# Editing a nanobody against an Enterococcus DUF1659 protein

The target is a DUF1659 domain-containing protein from Enterococcus: MKTHVSTNLAVTFLEPGKERLTKQKFNNSIENPVEADVLTFGRAFSQLLPEDVAYNSVIETKEVEYTE

The starting nanobody, numbered sequentially along its chain: QVQLQESGGGLVQPGSSLRLSCAASGFTFSDYDMHWVRQAPGKGPEWVSIISVKLGIANYATSVKGRFSISRDNPSKTLYLQMNSLRPEDSAVYYCARPADDPRRPVHIFGDPAYRGQGTQVTVSS

Predicted structure:
């Protein structure tokens, strides 16, 4: 039996003076979110970040459990 | 036009609770993700919480997770932030915010007040 456990999103962005991306995690998204909605969410969130922070992407992480 | 009005702030002691409200008008409230953002004196803006319409997300900055709870009431067009176990470092002006219609448009809440309210002051002091 295959069971959906969770879908989480992380908006990634580059802060000034940093070489590594920063991630802001958002847990407990709906299962199988539509790509357009995920991208809209990431860009909308980036509007709340300081002007010198560069929005990069959204990462989706899905956890699925298999049991008998 | 978009209008957002925050209320419910005040002066409270550490460990107290407050509930902030944000009354929305001038847009279809139920269609938009809503955020809480705060700004303490001498600091840049800090994102606090989001409630997402299409993704089913309610989520929080690490500094407030477990203490704050975001909710909304679509019939009354009102966004809420329940703040429990308040600490002195939670002292700030709290704003509710709505994303711009075009997500590619670079809009910052402190540079464009059409996307946020006037703010409500929360002060946590003994």
């Amino acid at each position: 039996m295959k069971t959906h456990v969770s879908t989480n999103l992380a908006v990634t962005f580059l802060e000034p003076g940093k070489e590594r991306l920063t991630k802001q995690k958002f847990n407990n998204s709906i299962e199988n979110p539509v790509e357009a909605d995920v991208l809209t969410f990431g860009r909308a969130f980036s509007q709340l970040l300081p002007e010198d922070v560069a929005y990069n992407s959204v990462i989706e992480t899905k956890e699925v459990e298999y049991t008998e | 036009q978009v209008q957002l009005q925050e209320s419910g702030g005040g002066l409270v002691q550490p460990g107290s609770s407050l509930r902030l409200s944000c009354a929305a008008s001038g847009f279809t409230f139920s269609d938009y993700d809503m955020h809480w953002v705060r700004q303490a004196p001498g600091k840049g803006p800090e994102w606090v919480s989001i409630i997402s319409v299409k993704l089913g997300i309610a989520n929080y900055a690490t500094s407030v997770k477990g203490r704050f709870s975001i909710s909304r009431d679509n019939p009354s067009k009102t966004l809420y932030l329940q703040m429990n176990s308040l600490r002195p470092e939670d002292s700030a002006v709290y704003y509710c915010a709505r994303p711009a219609d075009d997500p590619r448009r670079p809009v910052h809440i402190f540079g464009d007040p059409a996307y946020r309210g006037q703010g409500t002051q929360v002060t946590v002091s003994s």

Every structure and binding outcome here comes from computation, not from experiment.

## The CDR2 and CDR3 loops

Is the Leu55Tyr + Asn59Ile + Ala100Arg + Ile109Gln nanobody worth pursuing?

Result: No, it is predicted to bind worse than the starting sequence, which remains the reference, the best design so far. Neither has a reliable placement on the target, so contacts cannot explain the loss.

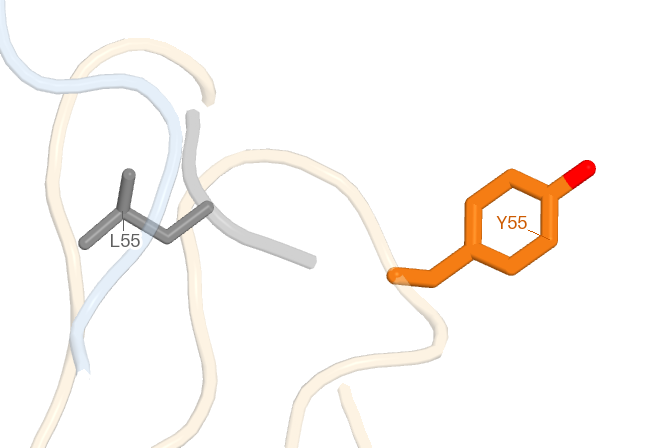
Leu55Tyr, with the old binder overlaid on the new pose; old side chains are gray, new ones orange and target residues blue, though none is near enough to draw here. In every panel, a dashed line is a polar contact in that particular model; the text counts only contacts that most of the models share.

Does His108Arg, in CDR3, help or hurt?

Result: Neither; predicted binding is about the same. Arg108 takes a defined position, hydrogen-bonding to the backbone of target Ser46 and Leu49 and lying against Gln47 and Glu51. That brings no clear advantage, and the edit is dropped.

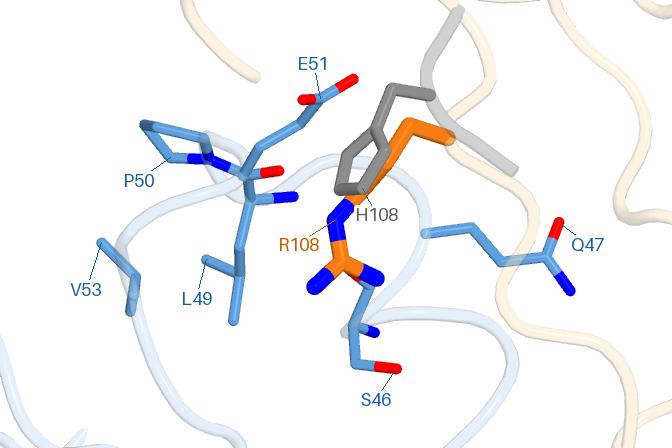
His108Arg beside target Ser46, Gln47, Leu49 and Glu51.

What consequence does Asp33Glu + Lys54Phe + Asn59Trp + Asp102Ile have for binding?

Result: Predicted binding becomes weaker. The edits span all three CDRs and add considerable hydrophobic surface, but yield no dependable complex from which to read a cause.

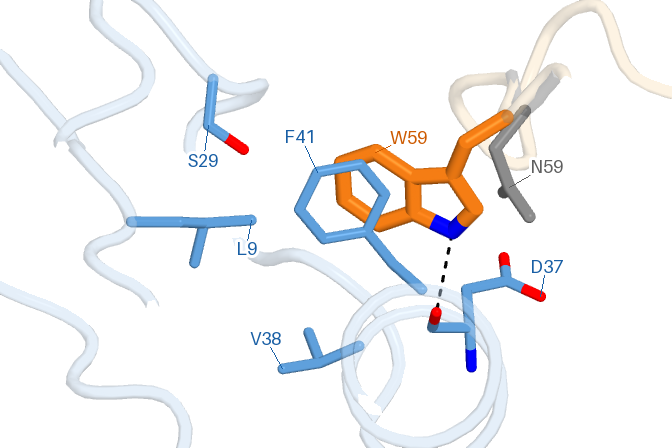
Asn59Trp near target Leu9, Val38 and Phe41, with the old binder overlaid on the new pose.

## CDR1, CDR2 and the target's helical face

Is His35Phe + Lys54His + Leu55Asn worth pursuing?

Result: Yes, it is predicted to bind better and becomes the reference. The nanobody now has a defined site. Its CDR1 Phe35 rests on the target's helical Ala44 and Leu48, a nonpolar match. In CDR2, His54 meets target Asp37, while Asn55 touches target Leu9 and Asp37, hydrogen-bonds to the Asp37 backbone, and uses its own backbone to bond with Ser29 and Ile30. This design alone cannot apportion the credit.

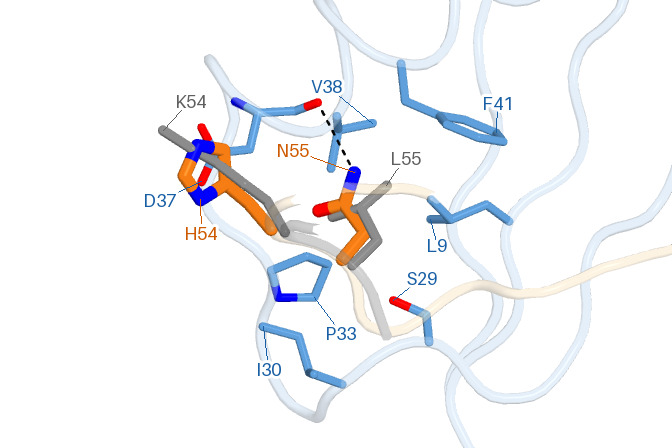
Leu55Asn + Lys54His among target Leu9, Ser29, Ile30 and Asp37.

Does Ile50Val + Ser52Arg + Asn55Arg help or hurt?

Result: It hurts predicted binding badly. In the reference, CDR2 Ile50 sits against target Phe26, Phe41 and Phe45, and binder Ser52 also meets Phe41. The variant has no trustworthy placement. Trimming Ile50 and bringing long, charged side chains to this aromatic patch could both contribute.

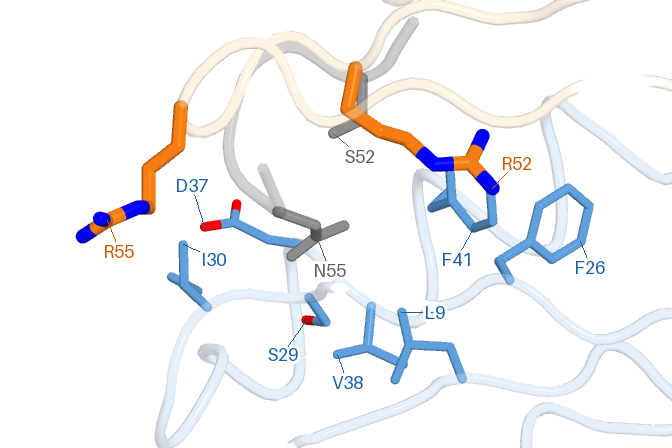
Asn55Arg + Ser52Arg overlaid on the earlier pose, near target Phe26, Asp37 and Phe41.

What does the reversion Phe35His do to binding?

Result: Predicted binding becomes far weaker, and the defined pose is lost. This single edit shows that Phe35 matters to the reference. Histidine's more polar ring probably suits target Ala44 and Leu48 poorly.

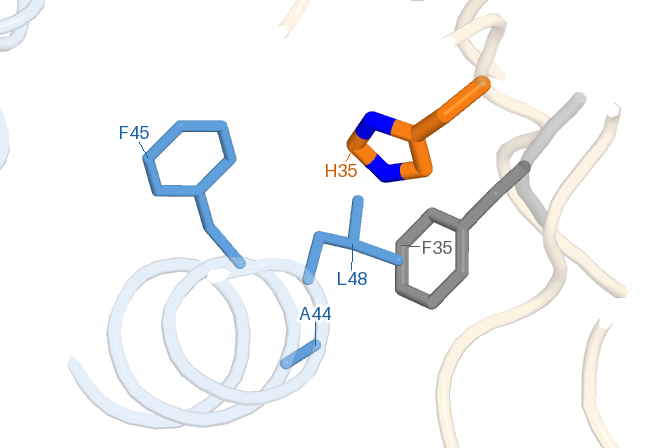
Phe35His beside target Ala44, Phe45 and Leu48.

## Across the three loops

Is Asp33Tyr + His54Gly + Ile57Thr + Pro103Trp worth pursuing?

Result: No, it is expected to bind far worse. In the reference, Asp33 grazes the target helix, His54 and Pro103 meet its Asp37 and Arg43 respectively, and Ile57 nestles among target Leu9, Phe26, Ser29 and Phe41. The variant cannot be placed reliably. Polar threonine in that largely hydrophobic site is one possible cause among several.

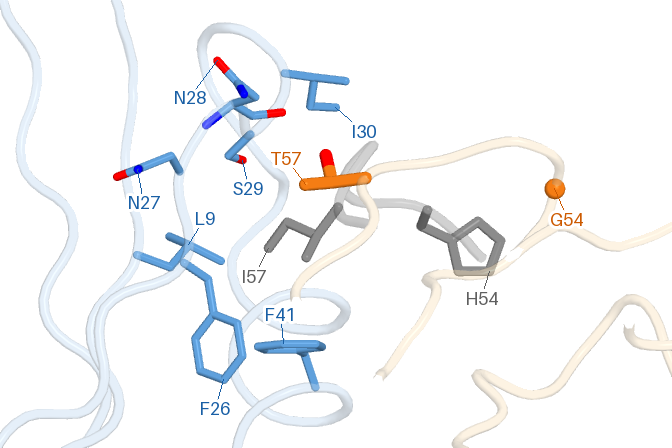
Ile57Thr + His54Gly overlaid on the earlier pose, near target Leu9, Phe26 and Phe41.

Does Phe35Met + Gly56Tyr + Ala100Gln + Pro103Asp help or hurt?

Result: It hurts greatly in the prediction, leaving the pose uncertain. Besides altering the helix contacts of binder Phe35 and Pro103, it enlarges Gly56, which skims target Asn28 and Ile30, and Ala100, whose backbone bonds to target Gln47. No single edit can be blamed.

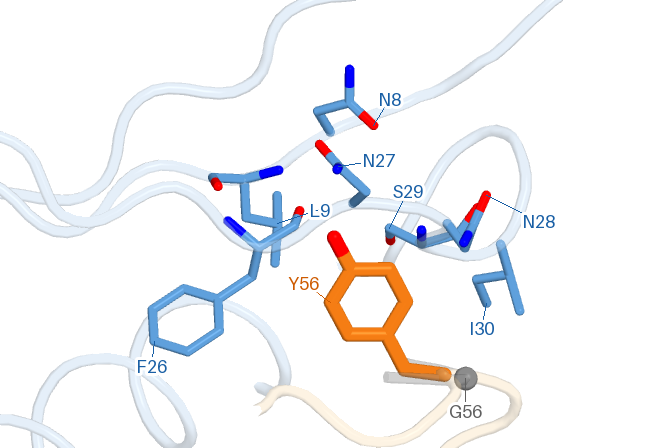
Gly56Tyr overlaid on the earlier pose, near target Asn28, Ser29 and Ile30.

What consequence does Asn55Ser + Gly56Leu + Ala100Tyr have?

Result: Essentially none for predicted binding, so the reference stays. Ser55 only brushes target Ile30, but Leu56 takes over the backbone bond to it and covers target Leu9, Pro33, Asp37 and Val38. Tyr100 retains the backbone bond to target Gln47. Elsewhere, binder Asp33 and His54 gain contacts while Trp47, Ile50 and Ser52 lose some, so the changes may cancel.

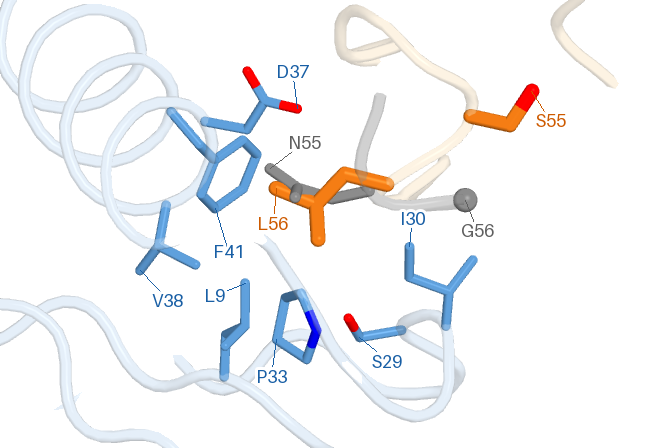
Gly56Leu + Asn55Ser among target Leu9, Ile30, Pro33, Asp37 and Val38.

Is Pro99Thr, in CDR3, worth pursuing?

Result: No, it is predicted to bind far worse. Pro99 lies against target Ala44, whereas the threonine variant finds no convincing placement. Proline restricts the backbone, so it may hold CDR3 in shape as well as supply a nonpolar contact.

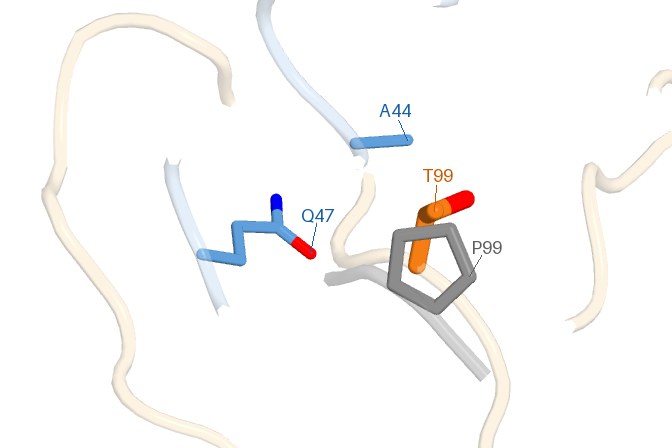
Pro99Thr beside target Ala44 and Gln47.

## CDR2 and the patch around target Leu9 and Phe41

Does Ile57Leu help or hurt?

Result: It hurts predicted binding. Ile57's fit among target Leu9, Phe26, Ser29 and Phe41 gives way to an uncertain pose. The two side chains match in size and are similarly hydrophobic, which suggests that shape matters here.

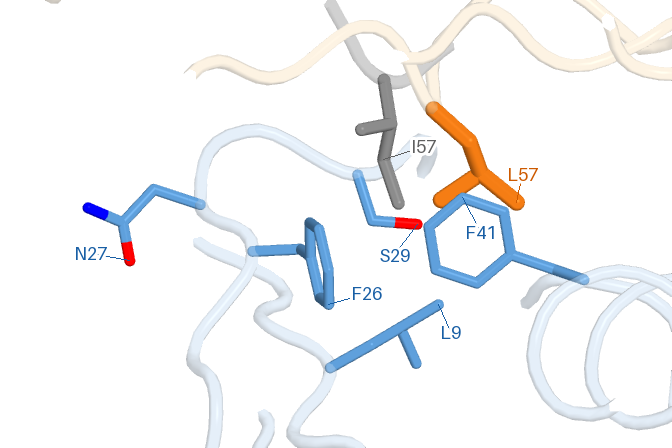
Ile57Leu among target Leu9, Phe26, Ser29 and Phe41.

How does Phe35Met + Asn55Thr + Ala100Tyr affect binding?

Result: Predicted binding is about unchanged, and the edits are not kept. Met35 still reaches target Leu48 but not Ala44. Thr55 retains Asn55's contacts except the hydrogen bond to the target's Asp37 backbone, and Tyr100 keeps its backbone bond. New hydrogen bonds from binder His108 and Ile109 to the backbone of target Leu49 and Gln47 may offset the losses.

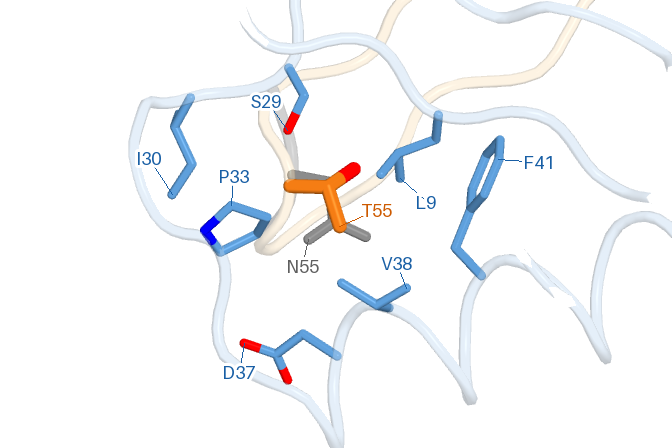
Asn55Thr beside target Leu9, Ser29, Ile30 and Asp37.

Is Asn55Lys worth pursuing?

Result: No, it is expected to bind worse. Asn55's packing and hydrogen bonds give way to an unresolved interface. Although the target's acidic Asp37 is close, its Leu9, Val38 and Phe41 probably make poor surroundings for a charge.

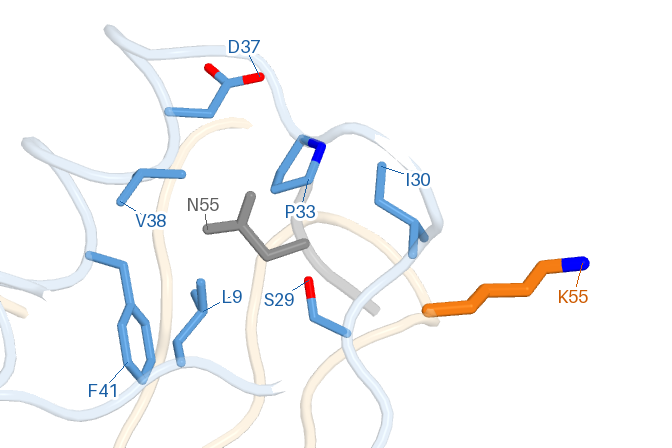
Asn55Lys overlaid on the earlier pose, near target Leu9, Asp37, Val38 and Phe41.

Does Asn55Leu help or hurt?

Result: It helps predicted binding greatly, and this design becomes the reference. The restored leucine keeps the backbone bond to target Ile30 and presses against Asp37, Val38 and Phe41, while binder Ile109 gains a backbone bond to target Gln47. Burying nonpolar surface apparently outweighs the lost bonds to target Ser29 and Asp37. Asn55 thus seems to have been a liability within an otherwise helpful set of edits.

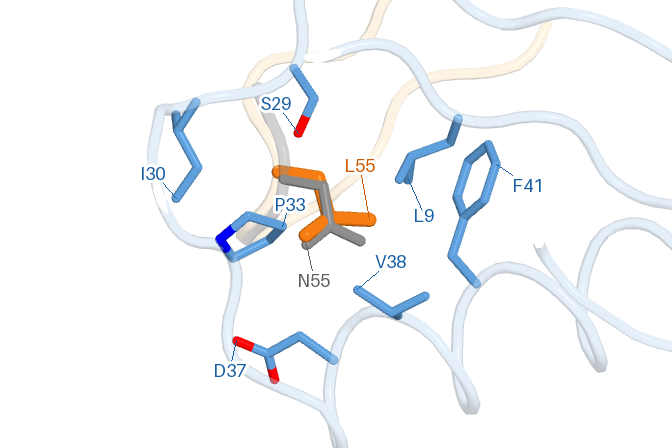
Asn55Leu among target Ile30, Asp37, Val38 and Phe41.

## The target loops around Asn28 and Glu51

What consequence does Ile57Phe + Arg104Gly + His108Asn have?

Result: Little or none for predicted binding, so the reference stands. Phe57 keeps target Phe26, Ser29 and Phe41 and trades Leu9 for Asn28, while binder Asn59 gains a bond to the target's Asn27 backbone. His108 had bonded to the backbone of target Leu49 and lain against Pro50 and Glu51; Asn108 merely grazes Glu51. Binder position 104 makes no lasting contact either way. Gains and losses may balance.

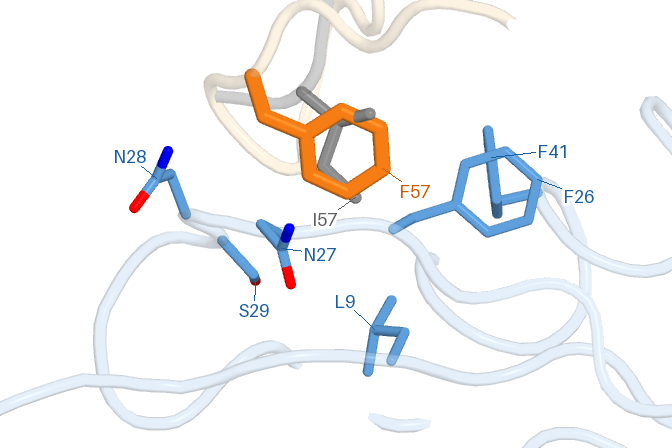
Ile57Phe among target Phe26, Asn28, Ser29 and Phe41.

Is His54Lys + Gly56Gln + Ile57Phe + Gly111His worth pursuing?

Result: Yes, it is predicted to bind better and becomes the reference. Lys54 stays against target Asp37, and Gln56 makes fuller contact with target Ile30. Phe57 again reaches target Asn28, and the bond from binder Asn59 reappears. In CDR3, His111 touches and hydrogen-bonds to target Glu51, where glycine offered no steady contact. Framework Trp47 gains target Phe26, though binder Ser52 and Leu55 lose some packing. The wider footprint may explain the gain, but no edit is isolated.

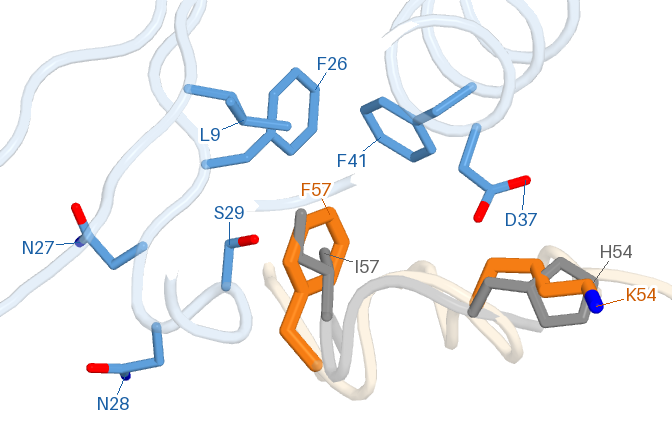
Ile57Phe + His54Lys near target Phe26, Asn28, Asp37 and Phe41.

Does Pro99Ile + His108Val + Ile109Leu help or hurt?

Result: It hurts predicted binding severely. Ile99 still meets target Ala44, but Val108 and Leu109 only skim target Gln47, giving up their predecessors' hydrogen bonds and packing along target Gln47 to Glu51. Binder Phe35, Ile50 and Ala100 also lose contacts, suggesting that the disturbance spreads beyond CDR3.

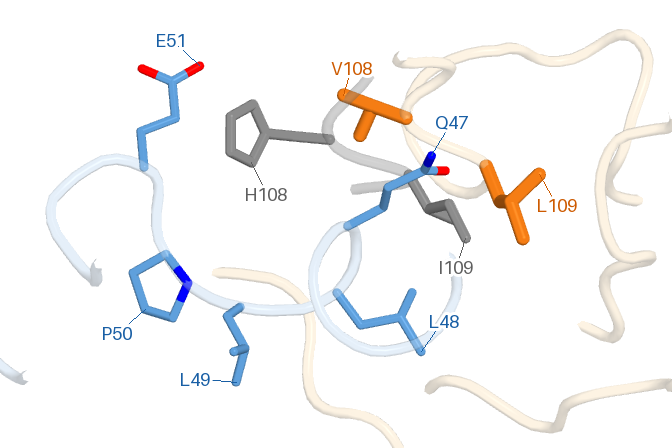
His108Val + Ile109Leu beside target Gln47, Leu48, Leu49, Pro50 and Glu51.

What does Lys54Tyr + Leu55Phe + His108Thr do to binding?

Result: Predicted binding becomes far weaker. Tyr54 keeps the contact with target Asp37, and Phe55 even adds target Pro33 and Val38. Thr108, however, loses the bond to target Leu49 and scarcely reaches that loop. Since an earlier design tolerated a similar loss with Asn108, the contacts do not fully explain the drop; aromatic bulk in CDR2 may contribute.

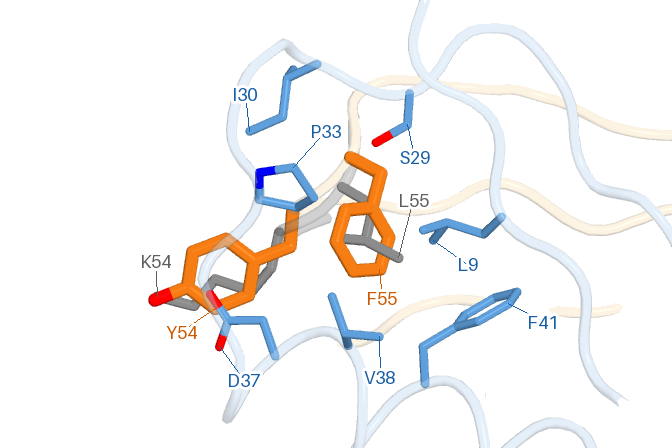
Leu55Phe + Lys54Tyr among target Leu9, Pro33, Asp37, Val38 and Phe41.

## The whole interface

The best design carries His35Phe + Gly56Gln + Ile57Phe + Gly111His relative to the start and is predicted to bind far better: QVQLQESGGGLVQPGSSLRLSCAASGFTFSDYDMFWVRQAPGKGPEWVSIISVKLQFANYATSVKGRFSISRDNPSKTLYLQMNSLRPEDSAVYYCARPADDPRRPVHIFHDPAYRGQGTQVTVSS

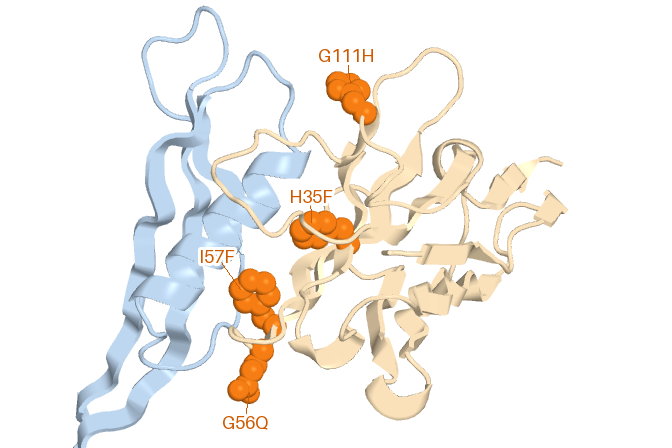
The final complex, with the target pale blue, the binder pale orange and side chains that differ from the start as orange spheres.

The predictions favor a hydrophobic center on the binder. Phe35 and Pro99 cover target Ala44, with Phe35 also reaching Leu48, while Trp47, Ile50 and Phe57 share the target's aromatic patch of Phe26, Phe41 and Phe45. Binder position 55 does best with leucine, its side chain against target Leu9 and Phe41 and its backbone bonded to Ile30.

Around that center, they favor hydrogen bonds: binder Asn59 to the target's Asn27 backbone, the Ala100 and Ile109 backbones to target Gln47, His108 to the target's Leu49 backbone, and His111 to target Glu51. The separate worth of these bonds is less certain.

Single edits argue against histidine at binder position 35, lysine or asparagine at 55, leucine at 57 and threonine at 99. Combined edits also caution against arginines facing the aromatic patch, paired aromatics at 54 and 55, and replacing Pro99, His108 and Ile109 together.